User: What surface of the target does this nanobody cover, and what are the starting sequences?

The target, a putative secreted protein from Cryobacterium: MVIVTHRVLDNPISGAVVDLPVGDTLEIRLNQIGGAGYLWKVADEPVNVHLDEDRLDHVAGAMPGAAAGRILTFRAVSDGTGRLRLALVRPWEDAPIEQVEVEVNVTA

The starting nanobody: QVQLQESGGGLVQAGGSLRLSCAASGNISSDYFMGWYRQAPGKEREFVAAIIGGIYTHYADSVKGRFTISRDNAKNTVYLQMNSLKPEDTAVYYCASHLGKYWGQGTQVTVSS

This is the structural model for those sequences.
């Protein structure tokens, strides 16, 4: 029996470090204000992970302009250390208002 | 993975209308952002319109009141209705998803004076 583990980071502070076996997943939960155009972008996806799921927490999306949860699920795909960078941006603006960097250490 | 294919471009006289389509394949139901960008010859790619969360829209100032973005979830397709077209709207129009992670190949729009 293969045990696949699941890590969850809730609104992580930049500089968080996560250790994952290959095949395991990292779920990152983030607050955003989609109605104001502020959305989390995966600014740098390192080669040792892959974004498998990108969804909204549906409860917060019931009202226009309301804050909504964003849920990003990454799978550890290869051995190595990578830096996952997330940026809170508007698609029509260049500069993010918030950035988060997570170090992901994947072991075979 | 997401693949995007634009269509609906063409040649139109100033004042005319055109409707662009962007058909998406793959899993975009979780995508919070779909948008249109354009690039005129010799210029940088610029933002045109976005639809966020399937219902919230935003437009570049240069197209407000003339362009309308919409989404048909059943067809997995985003539309850009372009009215009152001007020669300065001439460009290759690109569809994008996932905040610019996936792009279509573009469709040419040419507005003659």
């Amino acid at each position: 029996m293969v045990i696949v583990t699941h890590r969850v980071l809730d609104n992580p502070i930049s500089g968080a470090v996560v250790d994952l076996p290959v095949g395991d997943t990292l779920e990152i939960r983030l607050n955003q204000i989609g109605g104001a155009g502020y959305l989390w972008k995966v600014a740098d996806e390192p080669v040792n992970v892959h974004l498998d799921e990108d969804r909204l927490d549906h409860v917060a999306g019931a009202m226009p302009g309301a804050a909504a949860g964003r849920i990003l699920t990454f799978r550890a795909v290869s051995d190595g250390t990578g830096r996952l960078r997330l940026a809170l941006v508007r698609p029509w603006e260049d500069a993010p208002i918030e950035q988060v960097e997570v170090e992901v250490n994947v072991t075979a | 993975q997401v693949q995007l294919q634009e269509s609906g471009g063409g040649l139109v006289q100033a004042g005319g209308s055109l409707r662009l389509s962007c058909a998406a394949s793959g899993n975009i139901s979780s995508d919070y952002f779909m948008g249109w960008y354009r690039q005129a010859p010799g210029k940088e790619r610029e933002f045109v319109a976005a639809i966020i969360g399937g219902i919230y829209t935003h437009y570049a100032d240069s197209v407000k009141g003339r362009f309308t973005i919409s989404r048909d979830n059943a067809k997995n397709t985003v539309y850009l209705q372009m009215n009152s077209l001007k020669p300065e709207d001439t460009a290759v129009y690109y569809c994008a998803s996932h905040l610019g992670k996936y792009w279509g190949q573009g469709t040419q729009v040419t507005v003659s004076s």

Advisor: The modelled site spans several strands, neighbouring loops and a short helical turn. All structures and changes in binding here come from computation, and none is measured. Residues are numbered sequentially along each chain, without an antibody numbering scheme. The starting design, which has no reliable predicted placement on the target, is the current lead.

User: Mutations are all in the binder. How does phenylalanine 33 to isoleucine, in CDR1, compare?

Advisor: It is predicted to bind much as the current lead does. Neither the aromatic ring nor the branched chain gives a dependable pose.

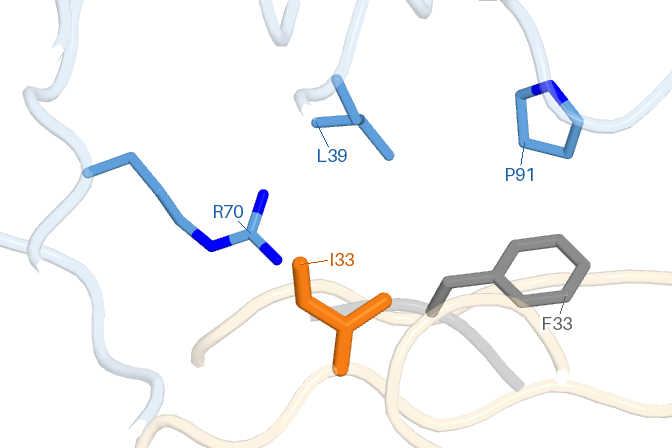
Phenylalanine 33 to isoleucine is shown with target Leu39, Arg70 and Pro91, with the old side chain gray, the new one orange and target residues blue. These views use one predicted model apiece and draw its polar contacts as dashes; some don't hold up in repeat predictions, and the text doesn't count them.

User: Do serine 30 to lysine, phenylalanine 33 to tryptophan and isoleucine 52 to tyrosine together weaken or strengthen the grip?

Advisor: Neither; the predicted grip is essentially unchanged. Added charge and aromatic bulk across CDR1 and CDR2 leave the placement uncertain.

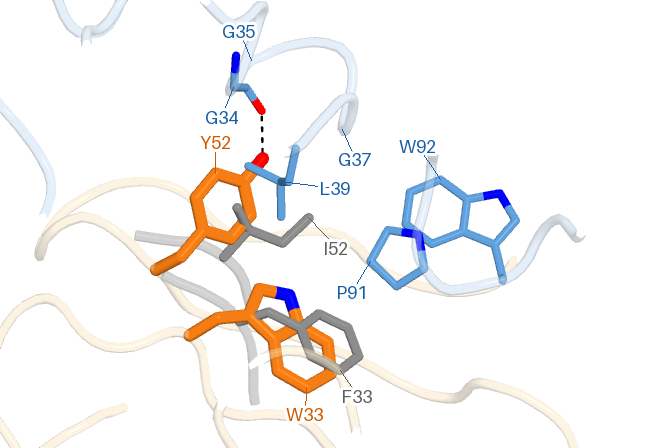
Isoleucine 52 to tyrosine and phenylalanine 33 to tryptophan are shown with target Gly37, Leu39, Pro91 and Trp92.

User: What happens to affinity with lysine 101 to phenylalanine, in CDR3?

Advisor: Predicted affinity holds steady. A ring replaces a positive charge, but there are no trustworthy contacts to compare.

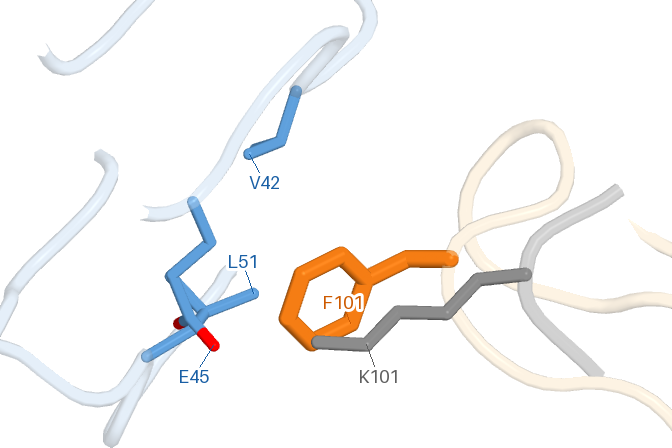
Lysine 101 to phenylalanine is shown with target Val42, Glu45 and Leu51.

User: Is phenylalanine 33 to asparagine a gain, a loss or neutral?

Advisor: Neutral, as predicted. The small polar amide also leaves the binder without a settled position.

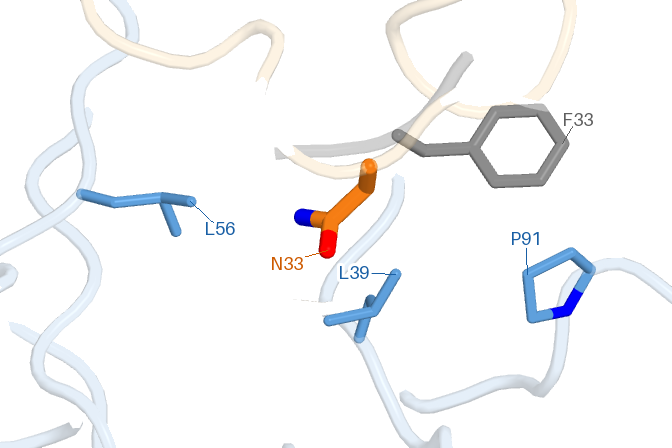
Phenylalanine 33 to asparagine is shown with target Leu39, Leu56 and Pro91.

User: Do serine 30 to glutamine, tyrosine 32 to arginine and leucine 99 to tryptophan reduce binding?

Advisor: No, predicted binding holds. These bulkier CDR1 and CDR3 side chains establish no clear interface.

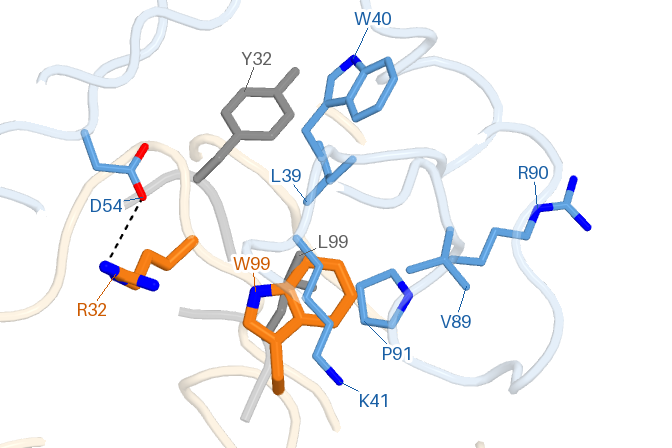
Leucine 99 to tryptophan and tyrosine 32 to arginine are shown with target Leu39, Lys41, Asp54 and Pro91.

User: Serine 30 to glutamine, phenylalanine 33 to isoleucine and leucine 99 to histidine would impair recognition. True?

Advisor: Not true; modelled recognition stays steady. The pose is still unresolved, so this says little about what each position prefers.

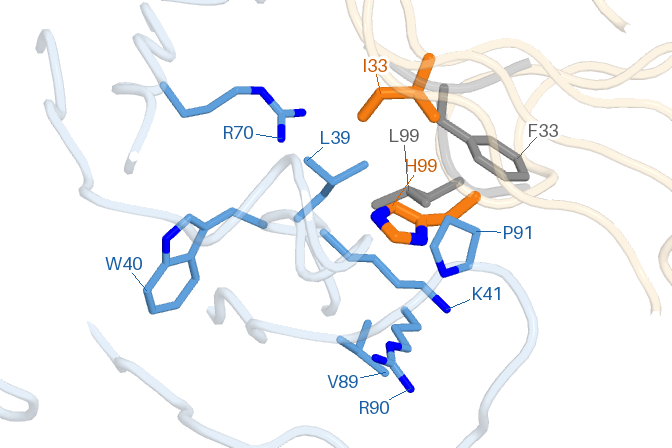
Leucine 99 to histidine and phenylalanine 33 to isoleucine are shown with target Leu39, Lys41, Arg70 and Pro91.

User: How does tyrosine 56 to histidine, in CDR2, compare with the current lead?

Advisor: It is expected to bind about equally. The smaller ring does not settle the binder either, so the starting sequence remains the current lead.

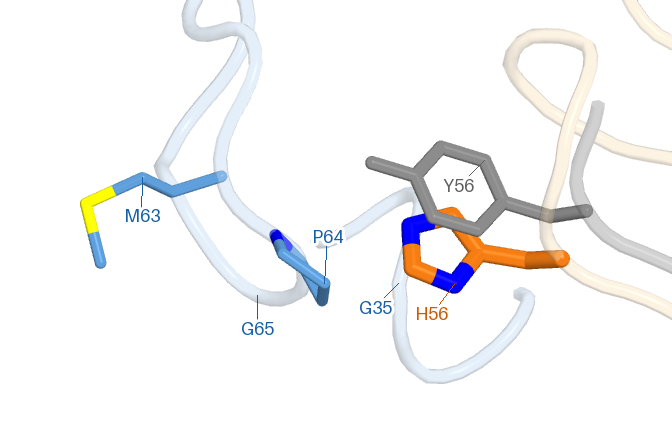
Tyrosine 56 to histidine is shown with target Gly35, Met63, Pro64 and Gly65.

User: Does glycine 53 to phenylalanine weaken or strengthen the grip?

Advisor: It strengthens the predicted grip greatly, and a well-defined pose appears. Glycine offers no side chain at this CDR2 position, whereas the ring rests against target Gly34, Leu39, Leu56, Gly65 and Ala68. The glycines and alanine probably leave room for it, while the leucines supply nonpolar surface to bury. This variant becomes the current lead.

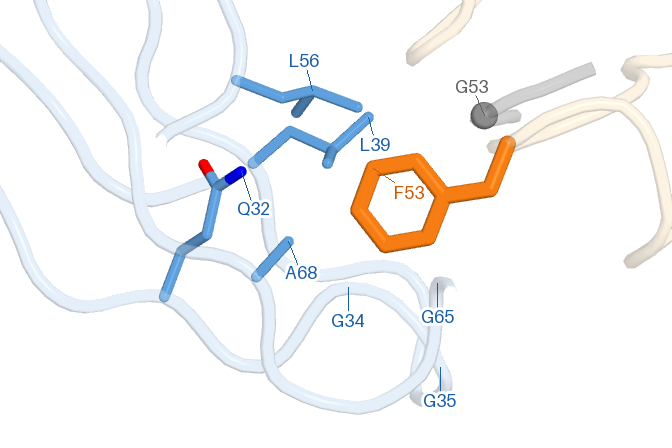
Glycine 53 to phenylalanine is shown with target Gly34, Leu39, Leu56, Gly65 and Ala68.

User: What happens with isoleucine 52 to threonine, phenylalanine 53 to glycine and tyrosine 56 to asparagine?

Advisor: Predicted affinity falls. Binder Ile52 lies against target Gly37, Leu39 and Trp92; threonine trades that for a hydrogen bond to the target's Gly34 backbone. Binder Gly53 only grazes target Gly65, while Asn56 keeps the contact with target Gly35. Contacts shift elsewhere too. Lost nonpolar burial is a plausible cause, though no single mutation can be blamed.

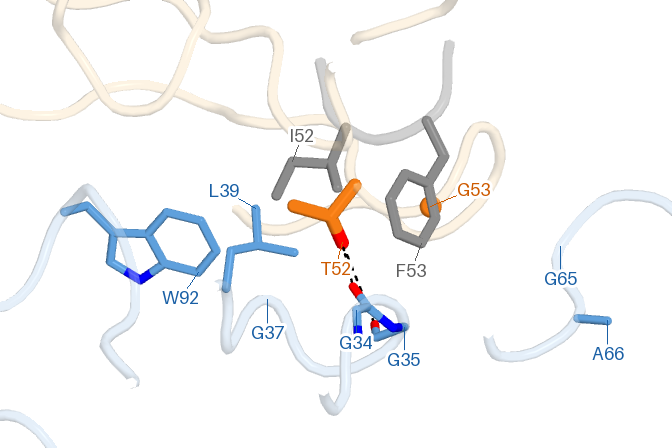
Phenylalanine 53 to glycine and isoleucine 52 to threonine are shown with target Gly34, Leu39, Gly65 and Trp92.

User: Is leucine 99 to phenylalanine a gain, a loss or neutral?

Advisor: Neutral in the prediction. Leucine already meets target Leu39, Lys41 and Pro91. The ring also reaches target Trp40 and Val89, while binder Tyr32 loses touch with target Leu39. The wider contact brings no evident benefit, and leucine stays.

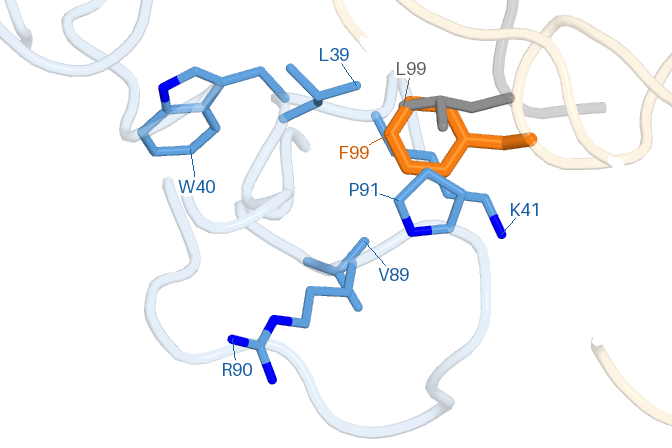
Leucine 99 to phenylalanine is shown with target Leu39, Trp40, Lys41, Val89 and Pro91.

User: Does phenylalanine 53 to arginine reduce binding?

Advisor: Yes, predicted binding drops sharply. The ring's contacts give way to an uncertain pose. Arginine is large too, but its charge is probably a poor match for a patch of glycines, leucines and alanine.

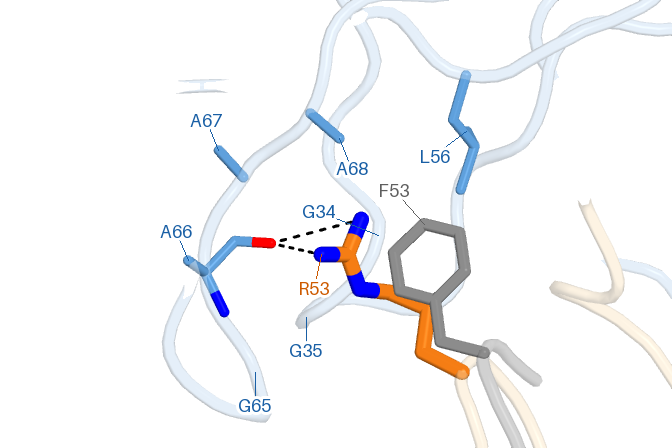
Phenylalanine 53 to arginine is shown with target Gly34, Leu56, Gly65 and Ala68.

User: Lysine 101 to arginine would impair recognition. True?

Advisor: Not true; recognition is predicted to improve. Lysine forms a salt bridge with target Glu45. Arginine keeps it and also leans on target Leu51, so its longer reach and flat guanidinium group may add packing without giving up the charge pairing. Arg101 joins Phe53 in the current lead.

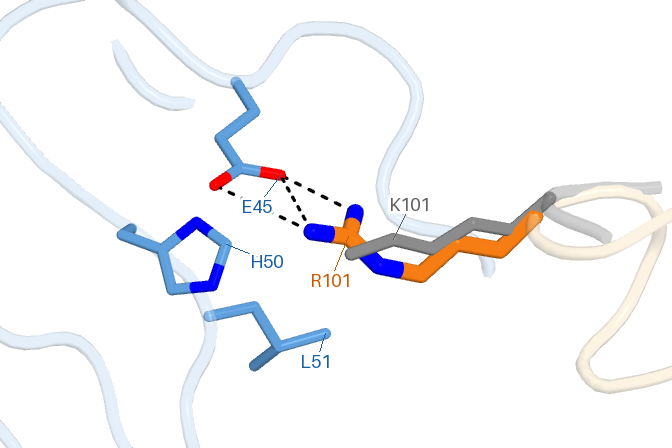
Lysine 101 to arginine is shown with target Glu45, His50 and Leu51.

User: How does a variant with tyrosine 32 to aspartate, phenylalanine 33 to leucine and phenylalanine 53 to leucine compare?

Advisor: It is predicted to bind more weakly than the current lead. Binder Tyr32 touches target Leu39 and Leu56 and hydrogen bonds to target Asp54 and Arg70. Aspartate makes no lasting contact, perhaps because target Asp54 repels it. Binder Leu33 preserves the contacts with target Leu39 and Pro91, but Leu53 reaches only target Gly34. Changes at either 32 or 53 could account for the decline.

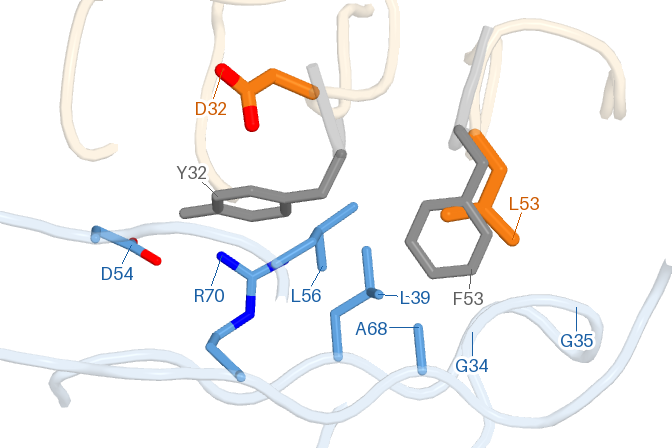
Phenylalanine 53 to leucine and tyrosine 32 to aspartate are shown with target Gly34, Leu39, Asp54, Leu56 and Arg70.

User: Do serine 30 to lysine, phenylalanine 53 to histidine and leucine 99 to asparagine weaken or strengthen the grip?

Advisor: They weaken the modelled grip. Binder Ser30 sits against target Arg55, whereas lysine just brushes target Leu56. Binder His53 gains a hydrogen bond to target Gln32 but loses target Leu39, Gly65 and Ala68. Binder Asn99 only skims the patch that leucine covers. Polar groups seem poor substitutes on these nonpolar surfaces, although the mutations' effects cannot be separated.

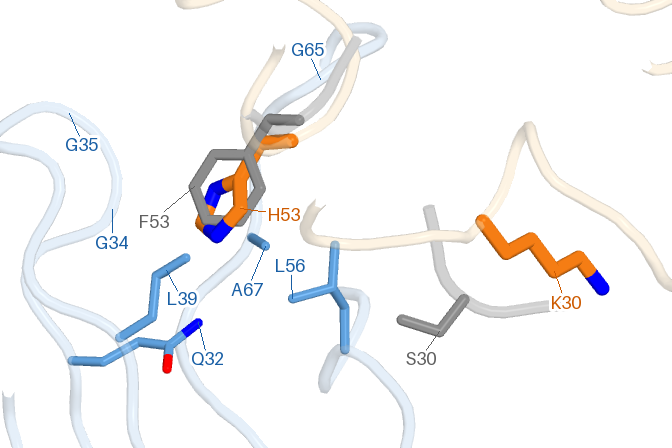
Phenylalanine 53 to histidine and serine 30 to lysine are shown with target Gln32, Gly34, Leu39 and Leu56.

User: What happens to affinity with tyrosine 32 to valine?

Advisor: Computed affinity stays level. Valine gives up the hydrogen bonds to target Asp54 and Arg70 but still nestles against target Leu56 and Arg70. Binder Ile28 now reaches target Asp54, and binder Leu99 reaches target Trp40, which may compensate. The hydrogen bonds appear dispensable, though the current lead keeps tyrosine.

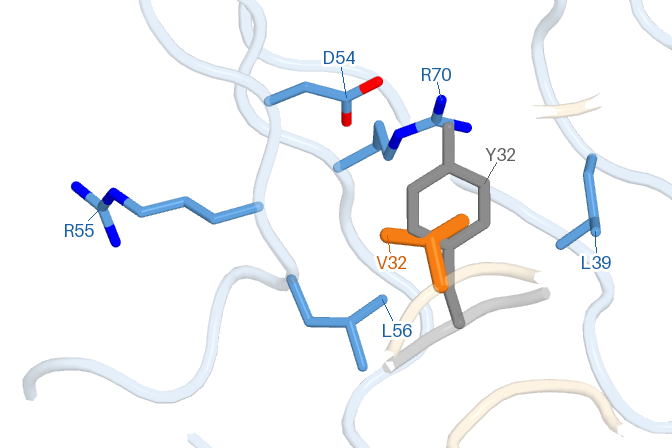
Tyrosine 32 to valine is shown with target Leu39, Asp54, Leu56 and Arg70.

User: On the current lead, is phenylalanine 33 to asparagine a gain, a loss or neutral?

Advisor: A predicted loss. Asparagine keeps target Leu39 but loses Pro91, and neighbouring binder Tyr32 loses its hydrogen bonds. The ring probably covers the nonpolar proline and helps position CDR1. The same mutation is neutral in the starting design, presumably because there is no settled interface there to disturb.

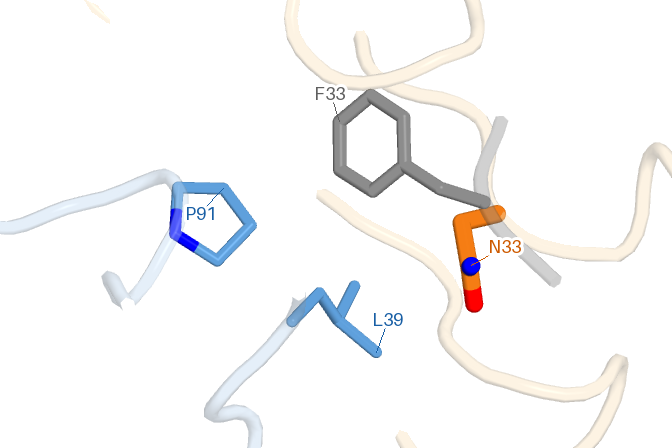
Phenylalanine 33 to asparagine is shown with target Leu39 and Pro91.

User: Do tyrosine 32 to valine, histidine 98 to asparagine and leucine 99 to valine reduce binding?

Advisor: No, they increase predicted binding by a large margin, and this becomes the current lead. Binder Val32 again rests on target Leu56 and Arg70. Binder His98 merely lies against target Asp54, whereas asparagine hydrogen bonds to it. Binder Val99 keeps target Leu39 and Lys41 while releasing Pro91, and binder Ile28 gains target Leu51, Asp52 and Asp54. Smaller side chains may let the loops sit closer. Val32 alone is neutral, so the gain likely needs one or both CDR3 mutations, possibly together with it.

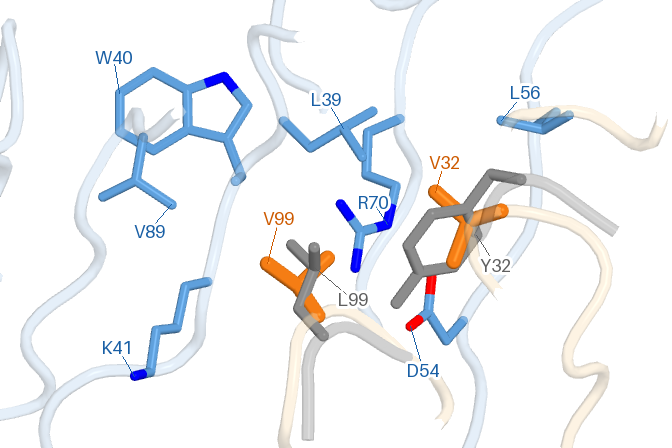
Tyrosine 32 to valine and leucine 99 to valine are shown with target Leu39, Lys41, Asp54, Leu56 and Arg70.

User: Which design is best overall?

Advisor: That last one, carrying Val32, Phe53, Asn98, Val99 and Arg101. It has a confidently modelled interface and is predicted to bind far better than the start.

Its sequence is: QVQLQESGGGLVQAGGSLRLSCAASGNISSDVFMGWYRQAPGKEREFVAAIIFGIYTHYADSVKGRFTISRDNAKNTVYLQMNSLKPEDTAVYYCASNVGRYWGQGTQVTVSS

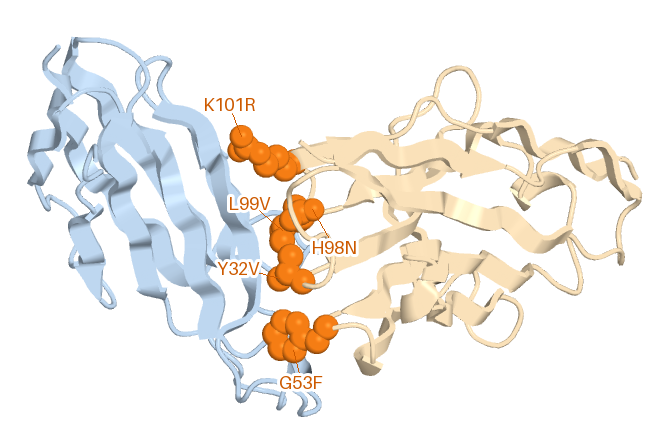
The whole final complex is shown with the target pale blue, the binder pale orange and side chains that differ from the start as orange spheres.

User: What does this target want from a binder?

Advisor: The predictions favor a nonpolar centre around target Leu39. Binder Phe53 has the clearest support, its ring spanning target Gly34, Leu39, Leu56 and Ala68. Binder Phe33 covers target Leu39 and Pro91, and binder Ile52 bridges target Leu39 and Trp92. Binder Phe47 and His58 also meet that tryptophan, though neither is varied.

Around this centre, they favor arginine at binder 101 for target Glu45 and Leu51. They also favor, as a set, compact valines at binder 32 and 99 with Asn98 hydrogen bonding to target Asp54.

They argue against glycine or arginine at binder 53 and asparagine at 33, and extra bulk at 99 earns nothing. Leucine or histidine at 53, aspartate at 32, threonine at 52 and asparagine at 99 are less certain liabilities, since each appears only in a combination predicted to bind more weakly.